User: The target is a cupin type-2 domain-containing protein from the Terrabacteria group, possibly a single domain of it: MHREELMSTPQSWAGIVRTPPGSASGWHHHGEYDSYIYGISGKTRLEFGPGGKESLEGEPGDVLYIPKGIVHRELALGSEEGAAFLVRVGKGEPVINVDGPDE

The starting binder is a nanobody: QVQLQESGGGLVQAGGSLRLSCAASGTISRGNAMGWYRQAPGKERELVAGIRGLGKTDYADSVKGRFTISRDNAKNTVYLQMNSLKPEDTAVYYCAVPVLGGFSSGGSADYWGQGTQVTVSS

Predicted starting complex, target first:
């Protein structure tokens, strides 16, 4: 995963995130940041909720929103590199890795 | 906090039409998805139609070609035009703001309306 910063303020970060095809993140949350995600290319699945059993998929042009503290992971689907415009609003550590969601 | 108020339900004969409205108050503008779910007696609540912040729509297979979801951003209102109604469309219809801006496999929502009854007689 590659993050390219486009702009930032003391309360926000905006940039392009690129994800290799077929890759998956670990389970994490964004602490005190809310995250807004606009898909540019590729298809992504988000997994979340109790036991990680709830999911949704984002395609180019979709807008997704991840509230602060929500444990999730993303999977890049298909053979194309994933790209998204990401805005984070908040403070503190932006990525906090965890073992998984609660049951 | 968001409050959702449905209206437009009622009794209609099969083949008829209804238009549901969902007026929203609070912070649900641009980027938020909104949708209509329904729950018939003895059945689980199911997604009927959804609209995302940039206008992409999603429909259940059972309503494709008959129902149309639309949004009036100036009025902060989402509509469901229901045409060619069938008795199996009888249900309580709920307006919702789904989690994470998308329509998840579990059908989770951050906010639900109170519901409006639609009854289609044969």
């Amino acid at each position: 995963m590659h993050r390219e910063e486009l702009m930032s303020t003391p309360q926000s970060w905006a940039g392009i995130v690129r994800t290799p095809p077929g890759s998956a993140s670990g389970w994490h949350h964004h602490g005190e940041y809310d995250s807004y995600i606009y898909g540019i290319s590729g298809k992504t699945r988000l997994e979340f909720g109790p036991g990680g059993k709830e999911s949704l998929e984002g395609e180019p042009g979709d807008v997704l929103y991840i509230p602060k503290g929500i444990v999730h992971r993303e999977l890049a689907l298909g053979s194309e590199e994933g790209a998204a415009f990401l805005v984070r609003v908040g403070k503190g550590e932006p990525v906090i890795n965890v073992d998984g969601p609660d049951e | 906090q968001v409050q959702l108020q449905e209206s437009g339900g009622g009794l209609v004969q099969a083949g008829g039409s209804l238009r549901l409205s969902c007026a929203a108050s609070g912070t649900i503008s641009r980027g938020n998805a909104m949708g209509w779910y329904r729950q018939a007696p003895g059945k689980e609540r199911e997604l009927v139609a959804g609209i995302r912040g940039l206008g992409k729509t999603d429909y259940a297979d059972s309503v494709k070609g008959r129902f149309t979801i639309s949004r009036d951003n100036a009025k902060n209102t989402v509509y469901l035009q229901m045409n060619s109604l069938k008795p199996e469309d009888t249900a309580v219809y709920y307006c919702a703001v789904p989690v994470l801006g998308g329509f998840s496999s579990g059908g989770s929502a951050d906010y639900w309306g109170q519901g409006t009854q639609v009854t289609v007689s044969s």

Where do they meet?

Reply: Mainly along target strands bearing hydrophobic Phe48, Leu56, Leu64 and Tyr65, alongside acidic Glu54 and Asp62. The binder's CDR3 packs against this surface and makes backbone hydrogen bonds with target Ser55 and Tyr65, while CDR2 supplies salt bridges. Numbering is sequential along each chain, with no antibody scheme. All structures and binding effects here are computed estimates that only experiments could confirm.

User: What does Arg52Lys in CDR2 do?

Reply: The modelled interaction gets stronger, making this candidate the running best. Lysine packs against target Asp62 and forms a salt bridge with it, just as arginine does, so the contacts don't explain the gain.

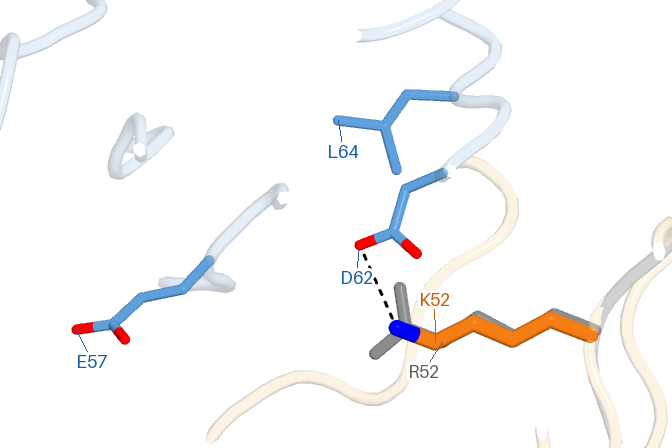
Arg52Lys near target Glu57, Asp62 and Leu64, with the old side chain gray, the new one orange and target residues blue. Here and below, any dashes link polar atoms that lie close in one sampled model; some don't hold up in repeat predictions, and the text doesn't count them.

User: And Gly101Met in CDR3?

Reply: It ranks worse than the running best and is dropped. Glycine only grazes target Val63 and Leu64. Methionine packs on target Tyr65, but binder Lys52 loses its packing against target Asp62, suggesting that the added bulk shifts the binder.

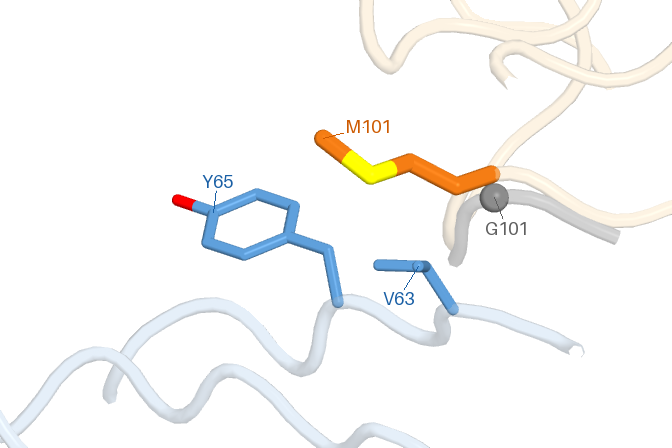
Gly101Met beside target Val63 and Tyr65.

User: What about Gly102Ala, next along the loop?

Reply: That is predicted to weaken binding greatly. Glycine lies lightly against target Leu56 and Leu64, and alanine packs on Leu56. However, binder Ser104 loses its packing on target Glu54 and Leu56, and binder Ser108 loses a backbone hydrogen bond to that glutamate. The methyl group may disturb the loop while offering little in return.

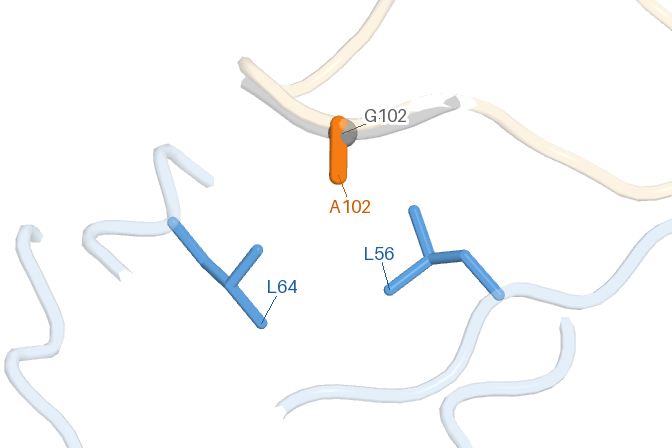
Gly102Ala with target Leu56 and Leu64.

User: How does Gly102Arg fare?

Reply: The calculation strongly disfavors it, so glycine stays. The complex cannot be modelled reliably, leaving no new contacts to interpret. A charged group may be poorly suited to the two target leucines beside this position.

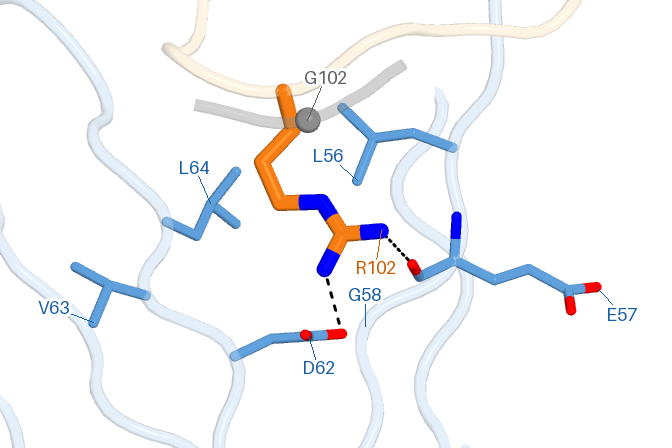
Gly102Arg near target Leu56, Asp62 and Leu64.

User: What happens with Ser105Thr and Ala109Tyr together in CDR3?

Reply: The candidate ranks better and becomes the running best. Threonine keeps serine's hydrogen bonds to the backbone of target Ser55. Alanine has no lasting contact, whereas tyrosine packs on target Phe48, Gly49 and Ile70.

Nearby, binder Gly107 gains a backbone hydrogen bond to target Glu54, and binder Val99 moves from target Phe48 to Tyr65. Binder Leu54 and Leu100 lose packing on target Val63 and Tyr65, respectively. The ring's hydrophobic contact is a plausible source of the gain, but neither substitution is tested alone.

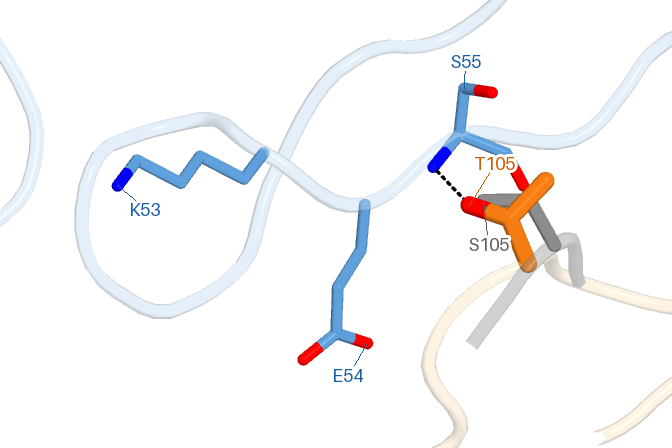
Ser105Thr alongside target Lys53, Glu54 and Ser55.

User: And Thr105Val with Ser108Arg?

Reply: The modelled interaction gets weaker, and neither is kept. Valine retains the backbone pairing with target Ser55 but lacks the hydroxyl for the additional hydrogen bond. Arginine packs on target Pro50 and Glu54 and keeps the backbone bond to Glu54, but loses serine's side-chain bond to it. Binder Leu100 regains target Tyr65, while binder Ser104 leaves target Phe48. The lost hydroxyl bonds may outweigh the new packing.

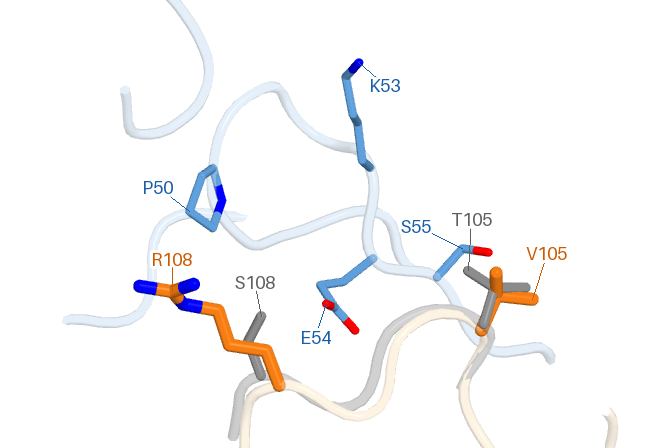
Ser108Arg and Thr105Val with target Pro50, Lys53, Glu54 and Ser55.

User: What about Val99Pro with Leu100Phe, also in CDR3?

Reply: This pair is disfavored by the calculation. Valine packs on target Tyr65, whereas proline only brushes Tyr65 and Pro67. Phenylalanine keeps leucine's packing on target Phe48, Leu56 and Pro67 and its backbone bond with Tyr65, and adds Ile70. Proline's rigidity or the ring's bulk could be responsible.

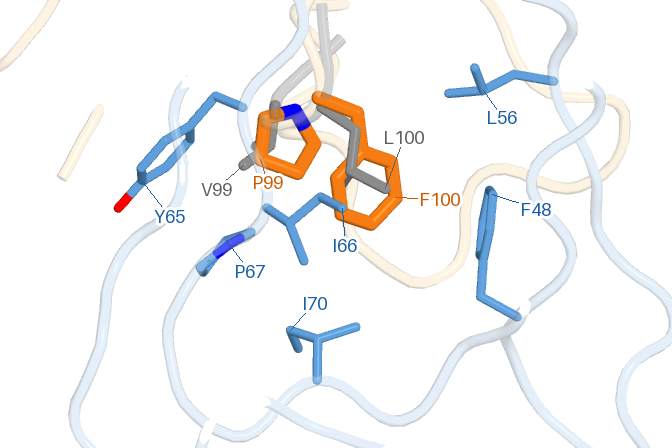
Leu100Phe and Val99Pro among target Phe48, Leu56, Tyr65, Pro67 and Ile70.

User: What does Gly102Leu do?

Reply: It is predicted to strengthen binding and joins the running best. Where glycine hardly reaches the target, leucine packs on its Leu56, Asp62 and Leu64. Binder Leu100 also gains packing on target Leu64 and Tyr65. Leucine appears to fill a hydrophobic space that alanine is too short for and that arginine's charge does not suit.

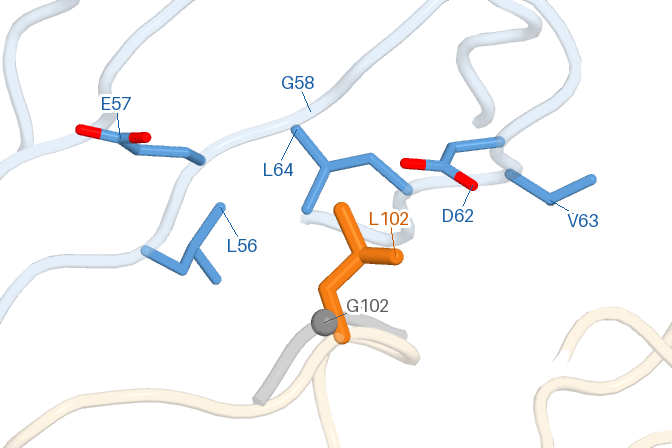
Gly102Leu near target Leu56, Asp62 and Leu64.

User: How about Val99Tyr?

Reply: It ranks worse, so valine remains. In the running best, valine only skims target Tyr65 and Pro67. Tyrosine packs on both, but binder Leu100 loses target Leu64. The ring may gain its contacts at the expense of its neighbor's fit.

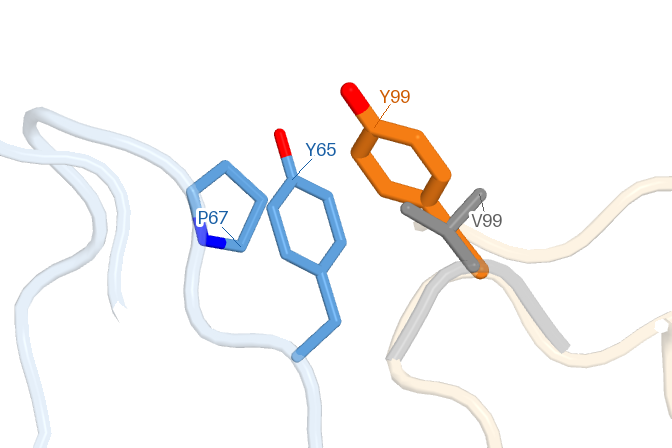
Val99Tyr beside target Tyr65 and Pro67.

User: And Leu100Trp with Leu102Tyr?

Reply: The modelled interaction gets much weaker, and both leucines stay. Tryptophan adds target Leu46, Ile66 and Ile70, and loses packing on Tyr65 while keeping the backbone bond. Tyrosine extends leucine's contacts to target Glu57, Gly58 and Val63. Meanwhile, binder Tyr109 loses target Gly49. The rings touch more of the target, but may crowd the interface.

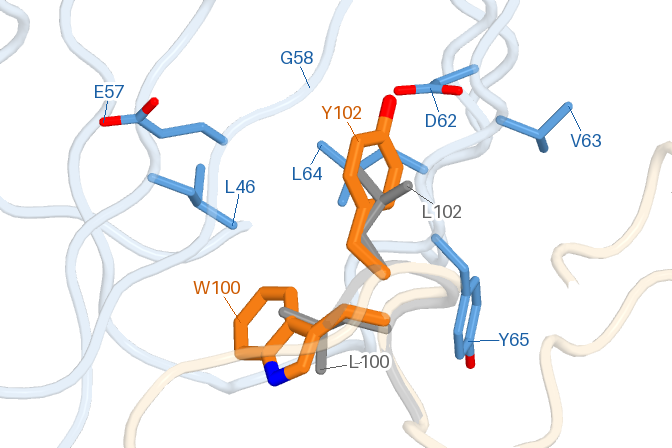
Leu100Trp and Leu102Tyr with target Leu46, Glu57, Asp62, Leu64 and Tyr65.

User: What about Leu54Ile in CDR2 with Tyr109Lys?

Reply: Together they are predicted to weaken binding and are set aside. Binder Leu54 packs on target Val63 in the running best, whereas isoleucine merely grazes target Gly61. Lysine keeps target Ile70 but gives up tyrosine's contacts with Phe48 and Gly49. Both positions lose packing, so either could account for the decline.

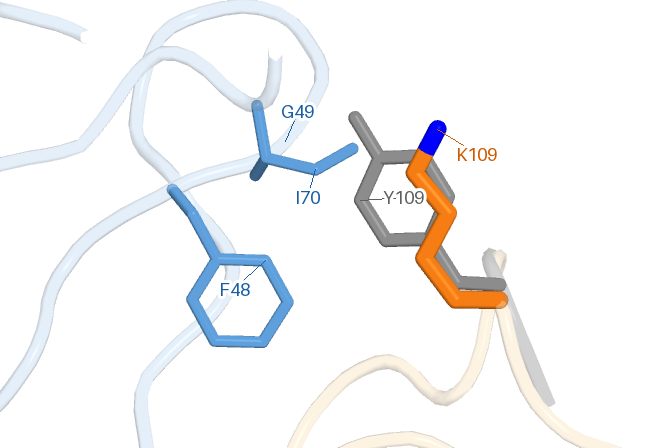
Tyr109Lys near target Phe48, Gly49 and Ile70.

User: How does Val99Tyr fare when paired with Gly106His in CDR3?

Reply: The calculation disfavors the pair. Tyrosine packs on target Pro67, which valine only skims. Histidine turns glycine's faint contact with target Glu54 into packing and a backbone hydrogen bond. Binder Ser104 and Thr105 also gain hydrogen bonds to that glutamate, and Thr105 gains one to the backbone of target Lys53. These additions don't explain the outcome. Val99Tyr also ranks worse alone, so histidine need not be at fault.

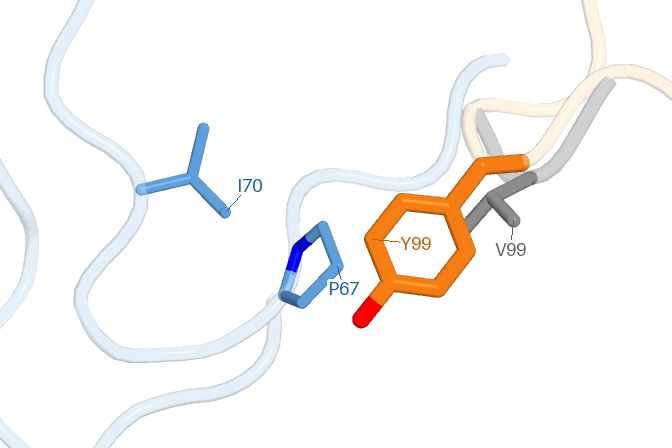
Val99Tyr with target Pro67 and Ile70.

User: And Leu102Phe with Tyr109Leu?

Reply: This candidate ranks far worse than the running best. Phenylalanine spreads beyond leucine's contacts onto target Glu57, Gly58 and Val63, as tyrosine does at this position. Leucine at 109 holds target Phe48 and Ile70 but loses Gly49, and binder Leu100 loses packing on target Tyr65 and Pro67. A ring at 102 may be too bulky, though both candidates with one carry another substitution.

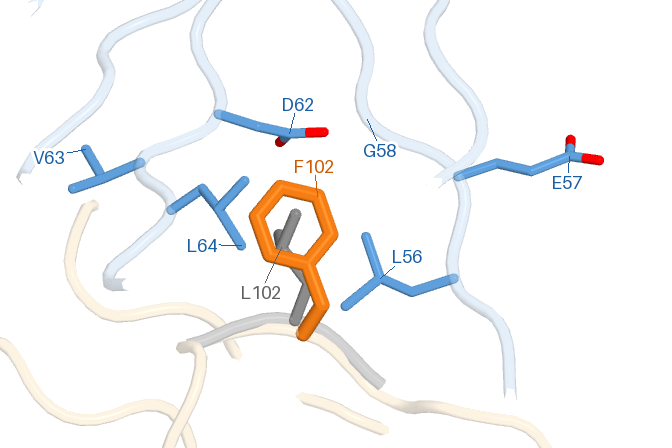
Leu102Phe near target Leu56, Glu57, Gly58, Val63 and Leu64.

User: What does Leu54Tyr do?

Reply: The modelled interaction weakens, so leucine is retained. Like isoleucine, tyrosine gives up the packing on target Val63 and makes only glancing contact with target Gly61. Leucine's shape seems to fit this spot better than either.

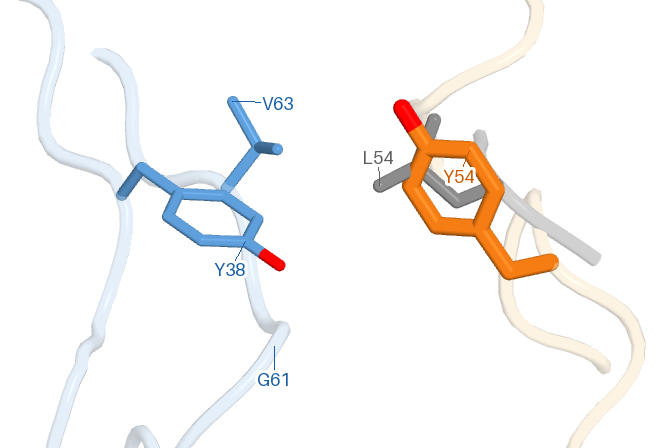
Leu54Tyr with target Tyr38, Gly61 and Val63.

User: What about Phe103Tyr in CDR3?

Reply: It is disfavored by the calculation. Either ring scarcely touches target Leu56, yet with tyrosine, binder Leu100 loses packing on target Leu64 and Tyr65. The added hydroxyl may act indirectly, by altering how the loop sits.

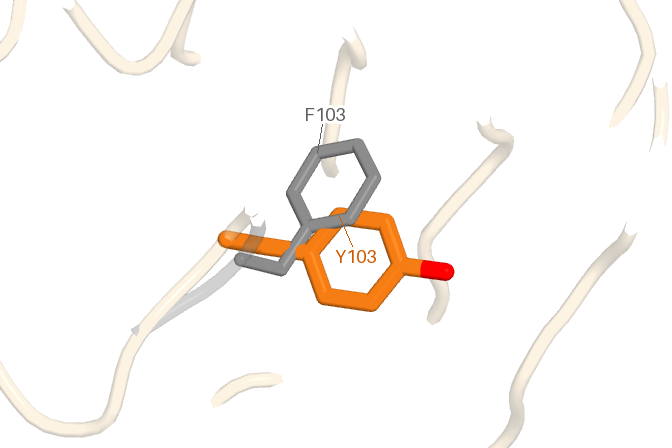
Phe103Tyr, with no target residue close enough to be drawn.

User: And Lys52Asn with Val99Ala?

Reply: A large weakening of binding is predicted, and neither is carried forward. Short, neutral asparagine makes no persistent contact, forfeiting lysine's packing and salt bridge with target Asp62. Alanine loses valine's light touch on target Pro67 and still grazes Tyr65. The missing salt bridge is the likelier cause, although the pair doesn't isolate it.

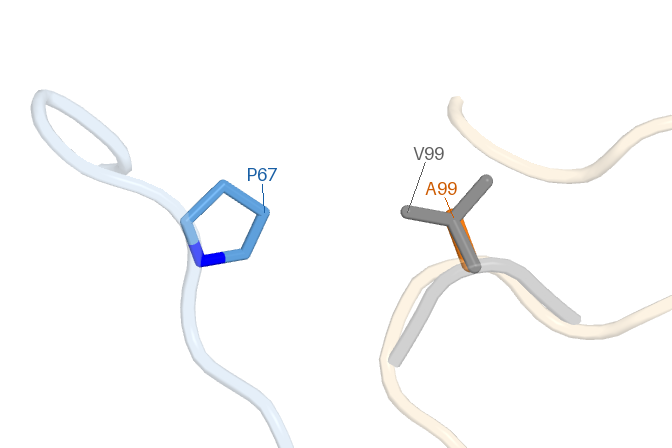
Val99Ala beside target Pro67.

User: How does Thr105Asn fare?

Reply: It ranks about the same, and the running best keeps threonine. Asparagine preserves both the backbone pairing with target Ser55 and the additional hydrogen bond to that residue's backbone, so it appears to do the same job.

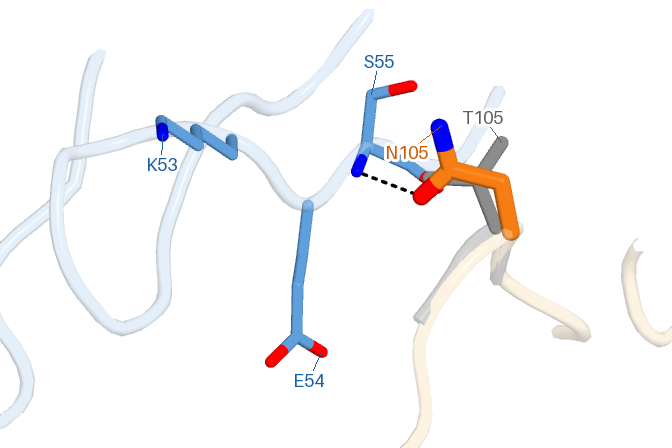
Thr105Asn alongside target Lys53, Glu54 and Ser55.

User: Which design is best overall?

Reply: The one carrying Arg52Lys, Gly102Leu, Ser105Thr and Ala109Tyr. It ranks far better than the start, with a confidently predicted interface.

Its sequence is: QVQLQESGGGLVQAGGSLRLSCAASGTISRGNAMGWYRQAPGKERELVAGIKGLGKTDYADSVKGRFTISRDNAKNTVYLQMNSLKPEDTAVYYCAVPVLGLFSTGGSYDYWGQGTQVTVSS

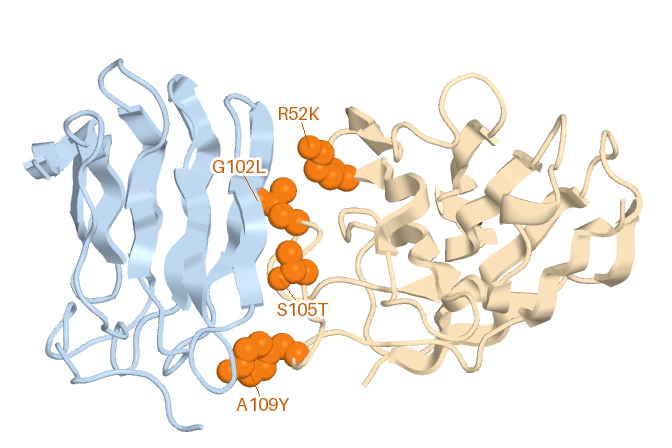
The whole final complex, with the target pale blue, the binder pale orange and the side chains that differ from the start as orange spheres.

User: So what does this target want from a binder?

Reply: The predictions favor a closely fitted hydrophobic core in CDR3. Binder Leu100 and Leu102 cover target Leu56 and Leu64, with Leu100 also packing on Phe48 and Pro67 and pairing with the backbone of Tyr65. Binder Tyr109 covers target Phe48, Gly49 and Ile70, though its contribution is never isolated.

Around that core, they favor a small polar side chain such as threonine or asparagine at binder position 105, bonding to target Ser55. Binder Gly107 and Ser108 supply hydrogen bonds to target Glu54. In CDR2, the preference is for a positive charge at 52 against target Asp62, lysine ahead of arginine, and leucine at 54 against target Val63.

The substitutions to avoid, by these calculations, are alanine or arginine at binder position 102, methionine at 101 and tyrosine at 54, 99 or 103. Aromatic rings at 100 or 102 and loss of the charge at 52 are also disfavored, though only seen in pairs. Extra contacts alone do not earn a better prediction, particularly when they loosen the packing of binder Leu100.